# Antibody mutations at an arginine-rich site on an AlpA family protein

The site on this AlpA family phage regulatory protein from Pseudomonadota mixes positively charged arginines with a helical patch of nonpolar side chains. A binder must accommodate both charge and hydrophobic surface, without burying polar groups that lack partners.

Target sequence: MPFHLPPPTNLDTLPNGCLIPVRDVARYTGIAIPTIWRWSASGRFPRAIRIGSRCTRWRIHEVRAWISDPTGWGTPHATEDSQ

Starting antibody Fv: VH: EVKLHQSGAELVNPGASVKISCKAPGYTFTNGDMEWVKQRPGHGLEWIGEIFPGNGDTNYNEKFKDKATFTADTSSNTAYMQLSSLTSDDSAVYYCAKFYEGYWGQGTTVTVSS VL: DIELTQSPSSMYASLGERVTITCKASQDIDDILNWFQQKPGKSPKTLIYHADVLEDGVPSRFSGSGSGQDYSLIISSLEFEDMGIYYCLQDLSVPLTFGGGTKLELK

Modelled complex:
Amino acid sequence: MPFHLPPPTNLDTLPNGCLIPVRDVARYTGIAIPTIWRWSASGRFPRAIRIGSRCTRWRIHEVRAWISDPTGWGTPHATEDSQ
Amino acid sequence: EVKLHQSGAELVNPGASVKISCKAPGYTFTNGDMEWVKQRPGHGLEWIGEIFPGNGDTNYNEKFKDKATFTADTSSNTAYMQLSSLTSDDSAVYYCAKFYEGYWGQGTTVTVSS
Amino acid sequence: DIELTQSPSSMYASLGERVTITCKASQDIDDILNWFQQKPGKSPKTLIYHADVLEDGVPSRFSGSGSGQDYSLIISSLEFEDMGIYYCLQDLSVPLTFGGGTKLELK
């Protein structure tokens, strides 16, 4: 088949450093592919990373962070502290 | 609602040039390729090429590389395609599109008169 | 260049029929295939991304399937508004290429 590797059967086991394509982002989040692109562009979802000509990926750790707090994505923690 | 807005129809003489504009929403203009597509009656859809407005990189279908030139203006979120040395074979509807977002322009009809 | 061969080039179907349109690629395209619908005088409309993911607002009677070189668009129960021309597109490599189209007409 395609000739990527076989589809991962369990995205929960991937290391945080992994980059995943849009189809795996859709499987992991339940978000439709066009929405992933639109929300990445608008800052509502982790940014896509262009790693080559026509090759775009997402950092799985950012996707996991988004899943934990979708409405808070893009809001930085204020660490004002203190010195 | 139409997310990509193209310039209006053109009626031109053979040998002339035209420049078609395509305005996109600012949030998506530099985040993905803008595609250009030709449709002549009876010929289906043909990919002309693309520009990545984020860095200006282009890819042209070999068939169109001496016909079409792409540019992008990030200050106005507008991509352009110039068609040169027009002939009757260039009479068509031309579309801009962003395939990843599923956006298509409304089309620009170019008619090359004799 | 990757060629896409659509079949049939045109067809007639009755309301309520199951319709299958195929797109065969000249090489493996790793599911990076989109389907569009175009009605006369209108821009193309995206139906399906990545072989099988429906665009928002597309009726659930549309589905896509396939892998490797062989892909299909399926309309489970044809409705009047489904008449038009259907195109596949591979988005794996430059030059991007469309299939030749399938014209779907009411019988």
């Amino acid at each position: 088949m395609p000739f990527h590797l076989p589809p991962p059967t369990n995205l929960d086991t991937l290391p945080n450093g992994c980059l995943i394509p849009v189809r795996d982002v859709a499987r992991y989040t339940g978000i439709a592919i066009p929405t992933i692109w639109r929300w990445s562009a608008s800052g509502r979802f982790p940014r896509a990373i262009r790693i080559g000509s026509r090759c775009t990926r997402w950092r799985i750790h950012e996707v996991r962070a988004w899943i934990s707090d979708p409405t808070g994505w893009g809001t930085p923690h204020a660490t004002e502290d203190s010195q | 609602e139409v997310k990509l807005h193209q310039s209006g129809a053109e009626l031109v003489n053979p040998g002339a040039s035209v420049k078609i504009s395509c305005k996109a929403p600012g949030y998506t203009f530099t985040n993905g390729d803008m595609e250009w597509v030709k449709q002549r009656p009876g010929h289906g859809l043909e990919w002309i090429g693309e520009i990545f407005p984020g860095n200006g990189d282009t890819n042209y279908n070999e068939k169109f590389k001496d016909k079409a030139t792409f540019t992008a203006d990030t200050s106005s979120n507008t991509a352009y395609m110039q068609l040169s040395s027009l002939t009757s074979d260039d009479s068509a509807v031309y579309y801009c599109a962003k395939f990843y977002e599923g956006y298509w322009g409304q089309g620009t009809t170019v008619t090359v008169s004799s | 260049d990757i060629e896409l061969t659509q079949s049939p080039s045109s067809m007639y179907a009755s309301l309520g029929e199951r319709v299958t349109i195929t797109c065969k690629a000249s090489q493996d395209i790793d599911d990076i295939l989109n389907w569009f619908q175009q009605k006369p005088g209108k821009s193309p409309k995206t139906l399906i991304y990545h072989a099988d993911v429906l665009e928002d607002g597309v009726p659930s009677r549309f589905s896509g399937s396939g892998s490797g070189q062989d892909y299909s668009l399926i309309i489970s129960s044809l409705e009047f508004e489904d008449m038009g021309i259907y195109y596949c597109l591979q988005d794996l490599s430059v030059p991007l290429t469309f299939g030749g189209g399938t014209k779907l007409e009411l019988k």

HC and LC denote the heavy and light chains, each numbered sequentially. All structures and effects on binding come from computation, not experiment. Each candidate is built on, and compared with, the running best.

## HC N31M

The bottom line on HC N31M is poorer predicted binding. In CDR-H1, N31 rests against target A41, but the methionine candidate has no reliable pose. The longer side chain may fit this spot less well than a compact amide.

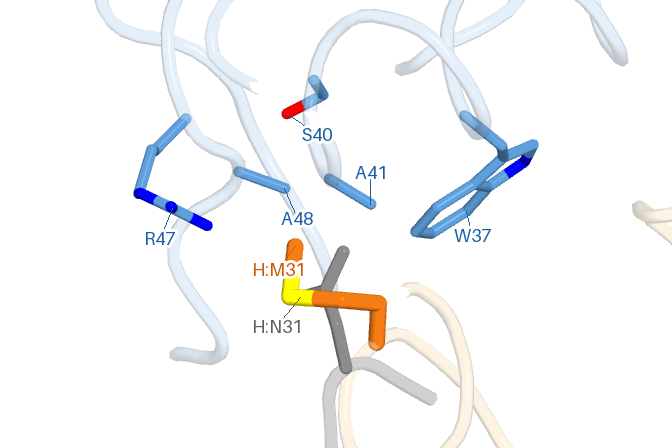
HC N31M near target W37, S40 and A41, with the old side chain gray, the new one orange and target residues blue. In every panel, a dashed line is a polar contact in that particular model; the description keeps to bonds found in a majority of the models.

## HC Y103L

In this binder, HC Y103L is predicted to reduce binding. The CDR-H3 tyrosine lies against target R38, while leucine's placement is uncertain. An aromatic face can stack with arginine, an interaction that leucine would forfeit.

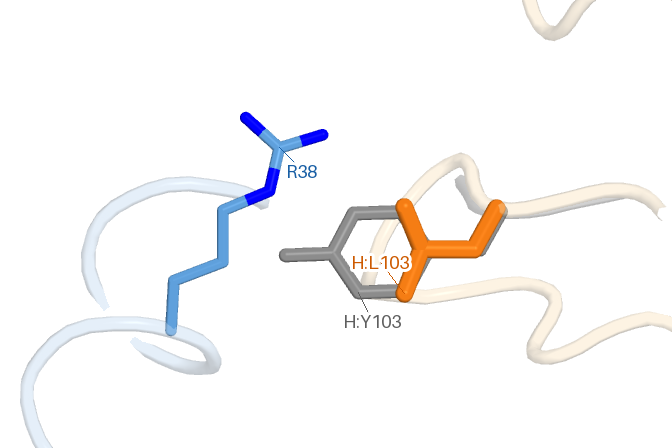
HC Y103L, overlaid on the earlier pose, with target R38.

## HC E50D and LC D30M

Together, HC E50D and LC D30M destabilize the modelled complex. E50 in CDR-H2 packs against target R54 and forms a salt bridge with it; D30 in CDR-L1 has no persistent contact. The candidate cannot be placed confidently, and neither mutation can be blamed individually.

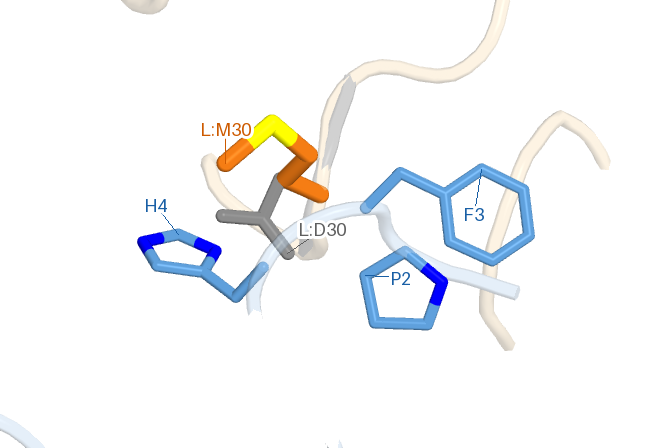
LC D30M, overlaid on the earlier pose, with target P2, F3 and H4.

## HC Y100G

For HC Y100G, the prediction is poorer binding. Y100 in CDR-H3 packs against target W37, and no dependable pose emerges with glycine. Removing the ring probably uncovers the tryptophan and may loosen the loop.

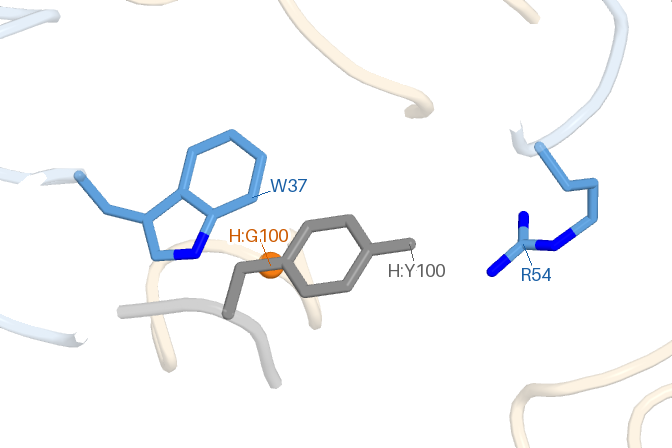
HC Y100G with target W37 and R54.

## HC T28I

HC T28I reduces predicted binding. This CDR-H1 threonine only grazes target A41, and the isoleucine candidate's pose is unresolved. So marginal a contact does not explain the loss.

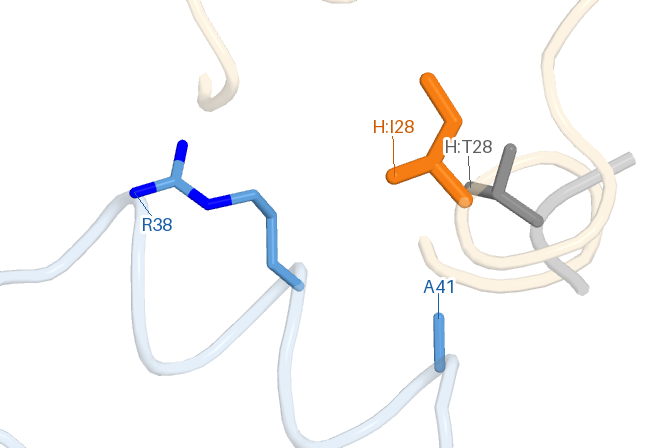
HC T28I with target R38 and A41.

## HC Y27R

The computed outcome of HC Y27R is a less stable complex. Y27 in CDR-H1 covers target A41 and S42, whereas arginine yields no trustworthy arrangement. Trading a ring for positive charge plausibly suits this cationic site poorly. The starting design remains the running best.

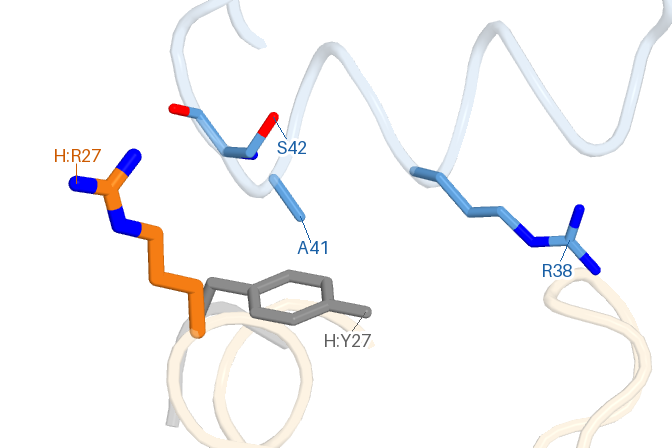
HC Y27R, overlaid on the earlier pose, with target R38, A41 and S42.

## LC D28Y

The bottom line on LC D28Y is improved predicted binding. Neither residue at this CDR-L1 position holds a steady target contact in this comparison. Elsewhere, LC D91 gains a backbone hydrogen bond with target R54, while HC E35 loses its salt bridge to that arginine. These shifts do not clearly explain the gain. The candidate becomes the running best.

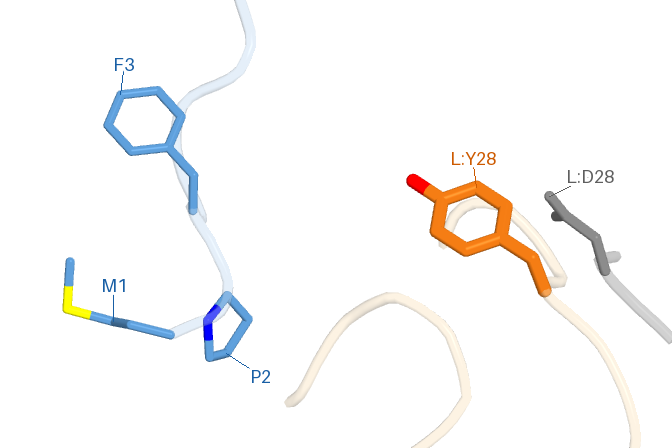
LC D28Y with target M1, P2 and F3.

## HC G32S and LC L54F

In this binder, HC G32S with LC L54F is expected to boost binding. S32 in CDR-H1 packs against target W37, a contact glycine lacks. LC position 54, in CDR-L2, makes no lasting contact before or after, and LC D30 loses a salt bridge to target R23. Extra packing on the tryptophan may help, but the mutations are not tested separately. Both are carried forward.

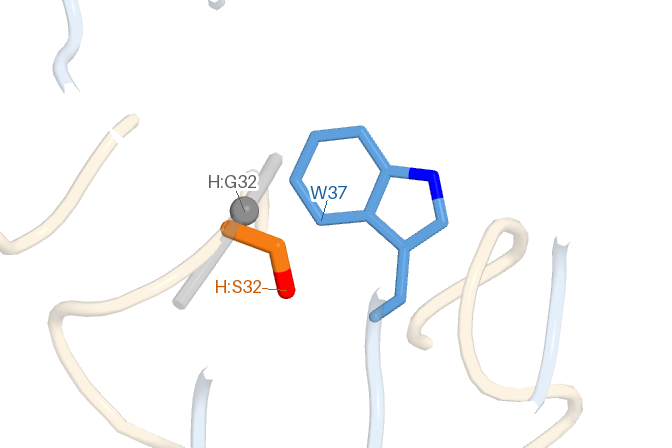
HC G32S with target W37.

## HC E50D

On its own, HC E50D stabilizes the modelled complex. Aspartate keeps the salt bridge to target R54 but gives up glutamate's packing, and HC D33 and E35 now also pair with R54. The shorter side chain may make room for this acidic cluster.

LC V53 shifts from target P34 to A32, and hydrogen bonds from LC Y49 to target R38 and LC D91 to target R54 disappear. The candidate becomes the running best. The earlier loss with E50D may therefore reflect LC D30M or the different background.

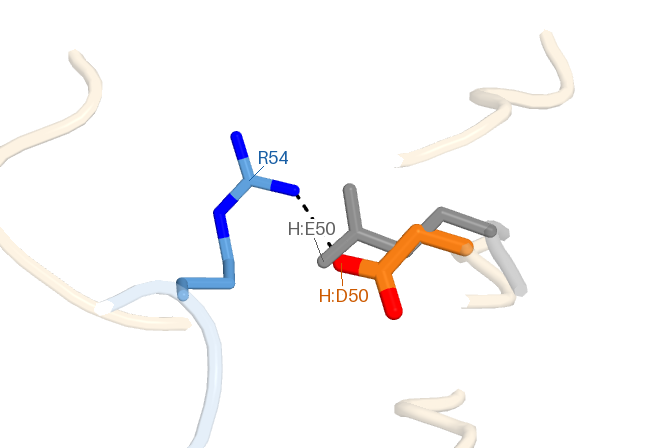
HC E50D with target R54.

## LC V53F

With LC V53F, predicted binding is essentially unaffected. Valine in CDR-L2 touches target A32 and I33; phenylalanine keeps I33 and exchanges A32 for R23 and A26. LC Y49 also gains contact with target I33, and LC E55 with target P34. The broader packing brings no clear benefit, so valine stays.

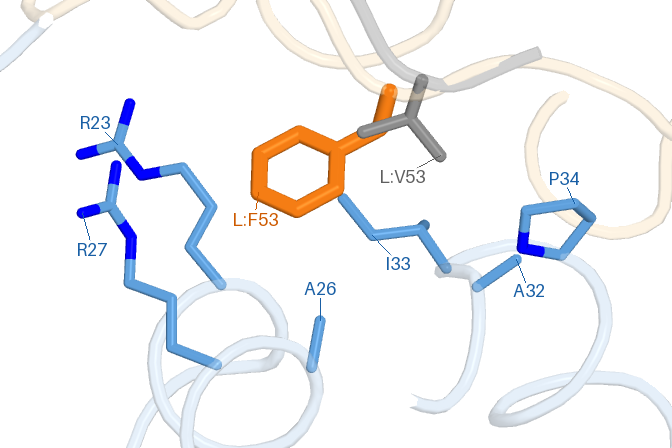
LC V53F with target R23, A26, A32 and I33.

## HC Y100H and LC L96Y

HC Y100H with LC L96Y sharply reduces predicted binding. In the running best, Y100 meets target W37 and L96, in CDR-L3, meets target R54; the candidate has no convincing pose. Histidine may cover the tryptophan poorly, or tyrosine may crowd the arginine, but their effects cannot be separated.

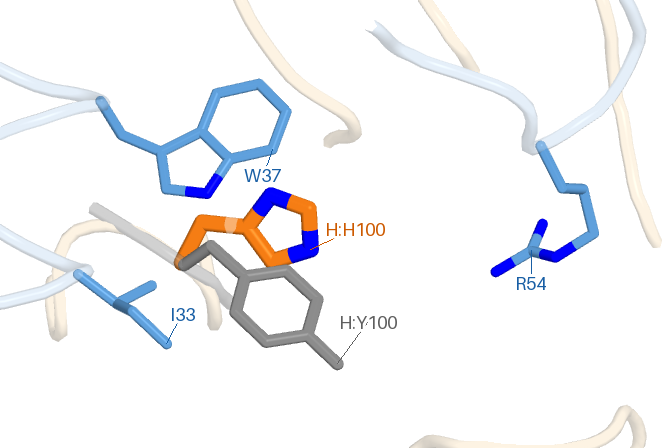
HC Y100H with target I33, W37 and R54.

## HC Y27K and HC Y100V

The computed outcome of HC Y27K with HC Y100V is a much less stable complex. Lysine retains target S42 but loses A41. Valine still touches target W37, and LC Y49 gains contact with target I33. Either mutation could be responsible, although the result fits the earlier losses on removing each aromatic ring.

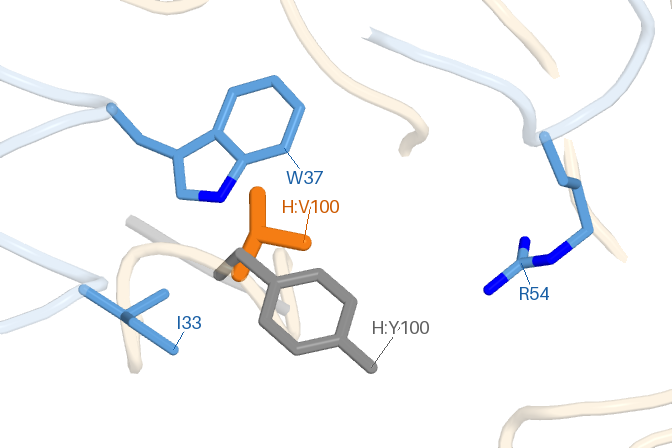
HC Y100V with target I33, W37 and R54.

## LC L96P

The bottom line on LC L96P is far poorer predicted binding. Leucine packs against target R54, which proline scarcely reaches. HC D50 gains packing on R54, but HC D33 loses its salt bridge to it. Leucine probably helps position the arginine, and proline may also distort CDR-L3.

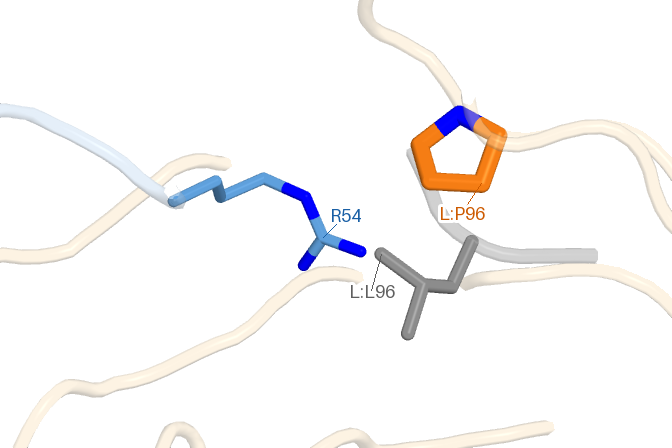
LC L96P with target R54.

## LC D91T

In this binder, LC D91T is predicted to reduce binding. The CDR-L3 aspartate forms a salt bridge with target R54, whereas threonine only brushes it. HC D33 gains packing on R54, HC Y100 hydrogen-bonds to it, and LC Y49 hydrogen-bonds to target R38. These apparently cannot offset the missing charge and the lost contacts of LC D56 with target R38 and LC V53 with target I33.

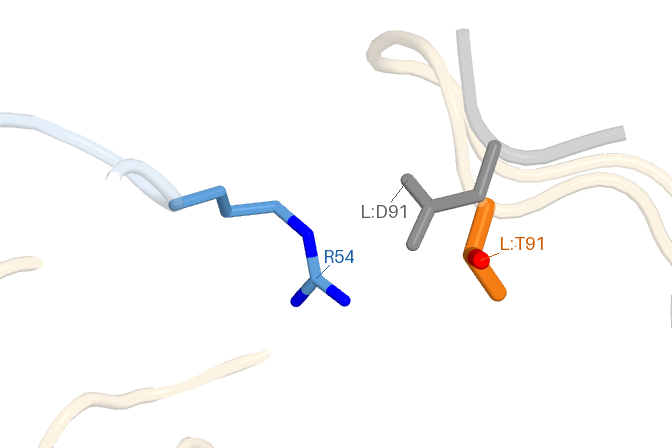
LC D91T with target R54.

## HC F52N and LC D52T

Together, HC F52N and LC D52T strongly destabilize the modelled complex. F52 in CDR-H2 lies against target R50, while D52 in CDR-L2 has no consistent contact. The candidate's pose is uncertain. Loss of aromatic packing on arginine is a plausible cause, but removal of the acid may contribute.

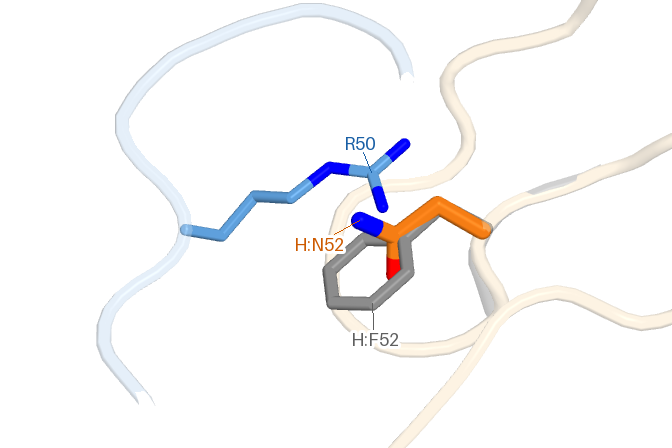
HC F52N, overlaid on the earlier pose, with target R50.

## LC D91S

For LC D91S, the prediction is far poorer binding. The salt bridge to target R54 disappears, and serine keeps no steady target contact. As with threonine, HC Y100 and LC Y49 gain hydrogen bonds, while LC D56 loses target R38 and LC V53 loses target I33. Both results suggest that a hydroxyl cannot replace this carboxylate.

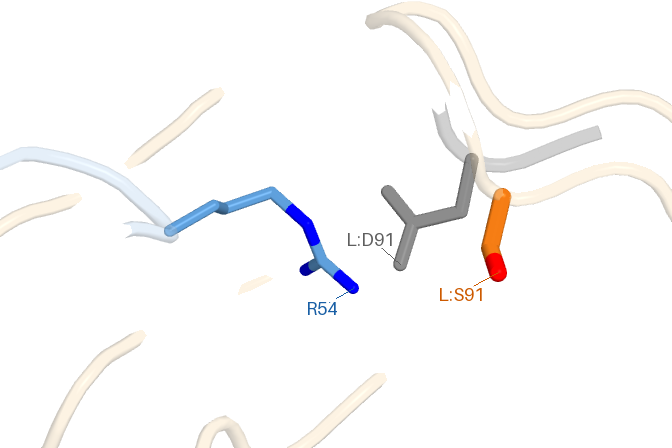
LC D91S with target R54.

## LC D31V

LC D31V greatly reduces predicted binding. This CDR-L1 aspartate barely reaches target R23, whereas valine packs against it. New hydrogen bonds link LC H50 with target R23, through backbone, and HC Y100 with target R54. The added contacts do not explain the loss; removing negative charge near an arginine may.

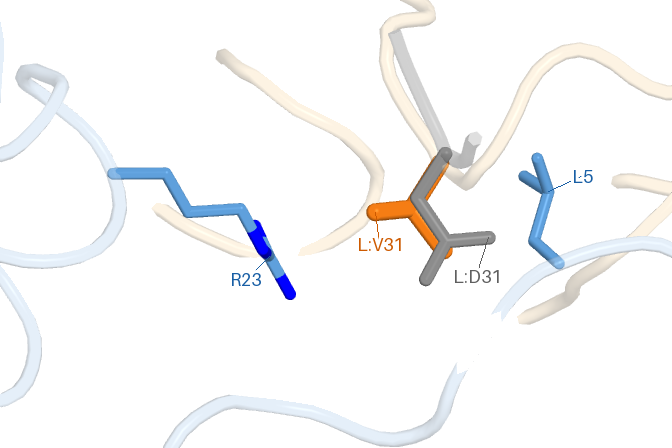
LC D31V with target L5 and R23.

## What the predictions favor

The overall best carries HC G32S, HC E50D, LC D28Y and LC L54F. Its predicted binding is far better than that of the starting design, and its interface is modelled with moderate confidence.

Final design: VH: EVKLHQSGAELVNPGASVKISCKAPGYTFTNSDMEWVKQRPGHGLEWIGDIFPGNGDTNYNEKFKDKATFTADTSSNTAYMQLSSLTSDDSAVYYCAKFYEGYWGQGTTVTVSS VL: DIELTQSPSSMYASLGERVTITCKASQYIDDILNWFQQKPGKSPKTLIYHADVFEDGVPSRFSGSGSGQDYSLIISSLEFEDMGIYYCLQDLSVPLTFGGGTKLELK

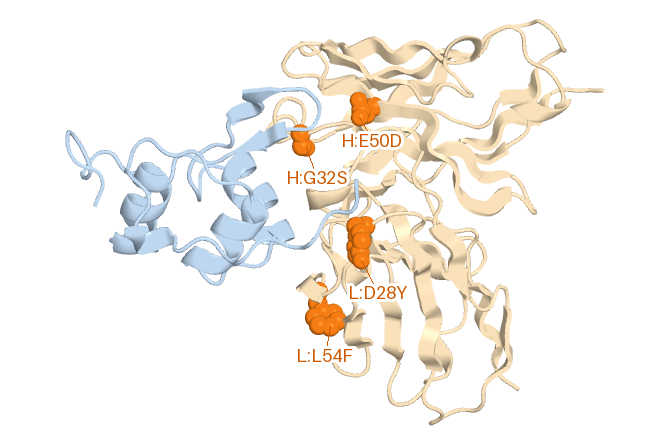
The final complex, with the target pale blue, the binder pale orange and side chains that differ from the start as orange spheres.

The predictions favor an acidic cluster around target R54, formed by HC D33, E35 and D50 and LC D91, with LC L96 alongside for packing. Aspartate is preferred at HC 50 in the improved background. Target R38 pairs with LC E55 and D56 and contacts HC E101, while target R50 meets HC D33 and the ring of HC F52.

On the helical patch, the models favor aromatic HC Y100 and small HC S32 against target W37, and HC Y27 and N31 against target A41. LC Y49, H50 and V53 cover target A32 to P34, where enlarging V53 adds no clear benefit. In the final model, LC Y28 and D30 also reach target F3 and L5.

The changes to avoid, by these predictions, are neutralizing LC D91 or D31, placing positive charge at HC 27, removing the rings at HC 100 or 103, introducing proline at LC 96, and putting larger nonpolar residues at HC 28 or 31. Additional contacts alone do not ensure better predicted binding, particularly when they cost an acid near an arginine.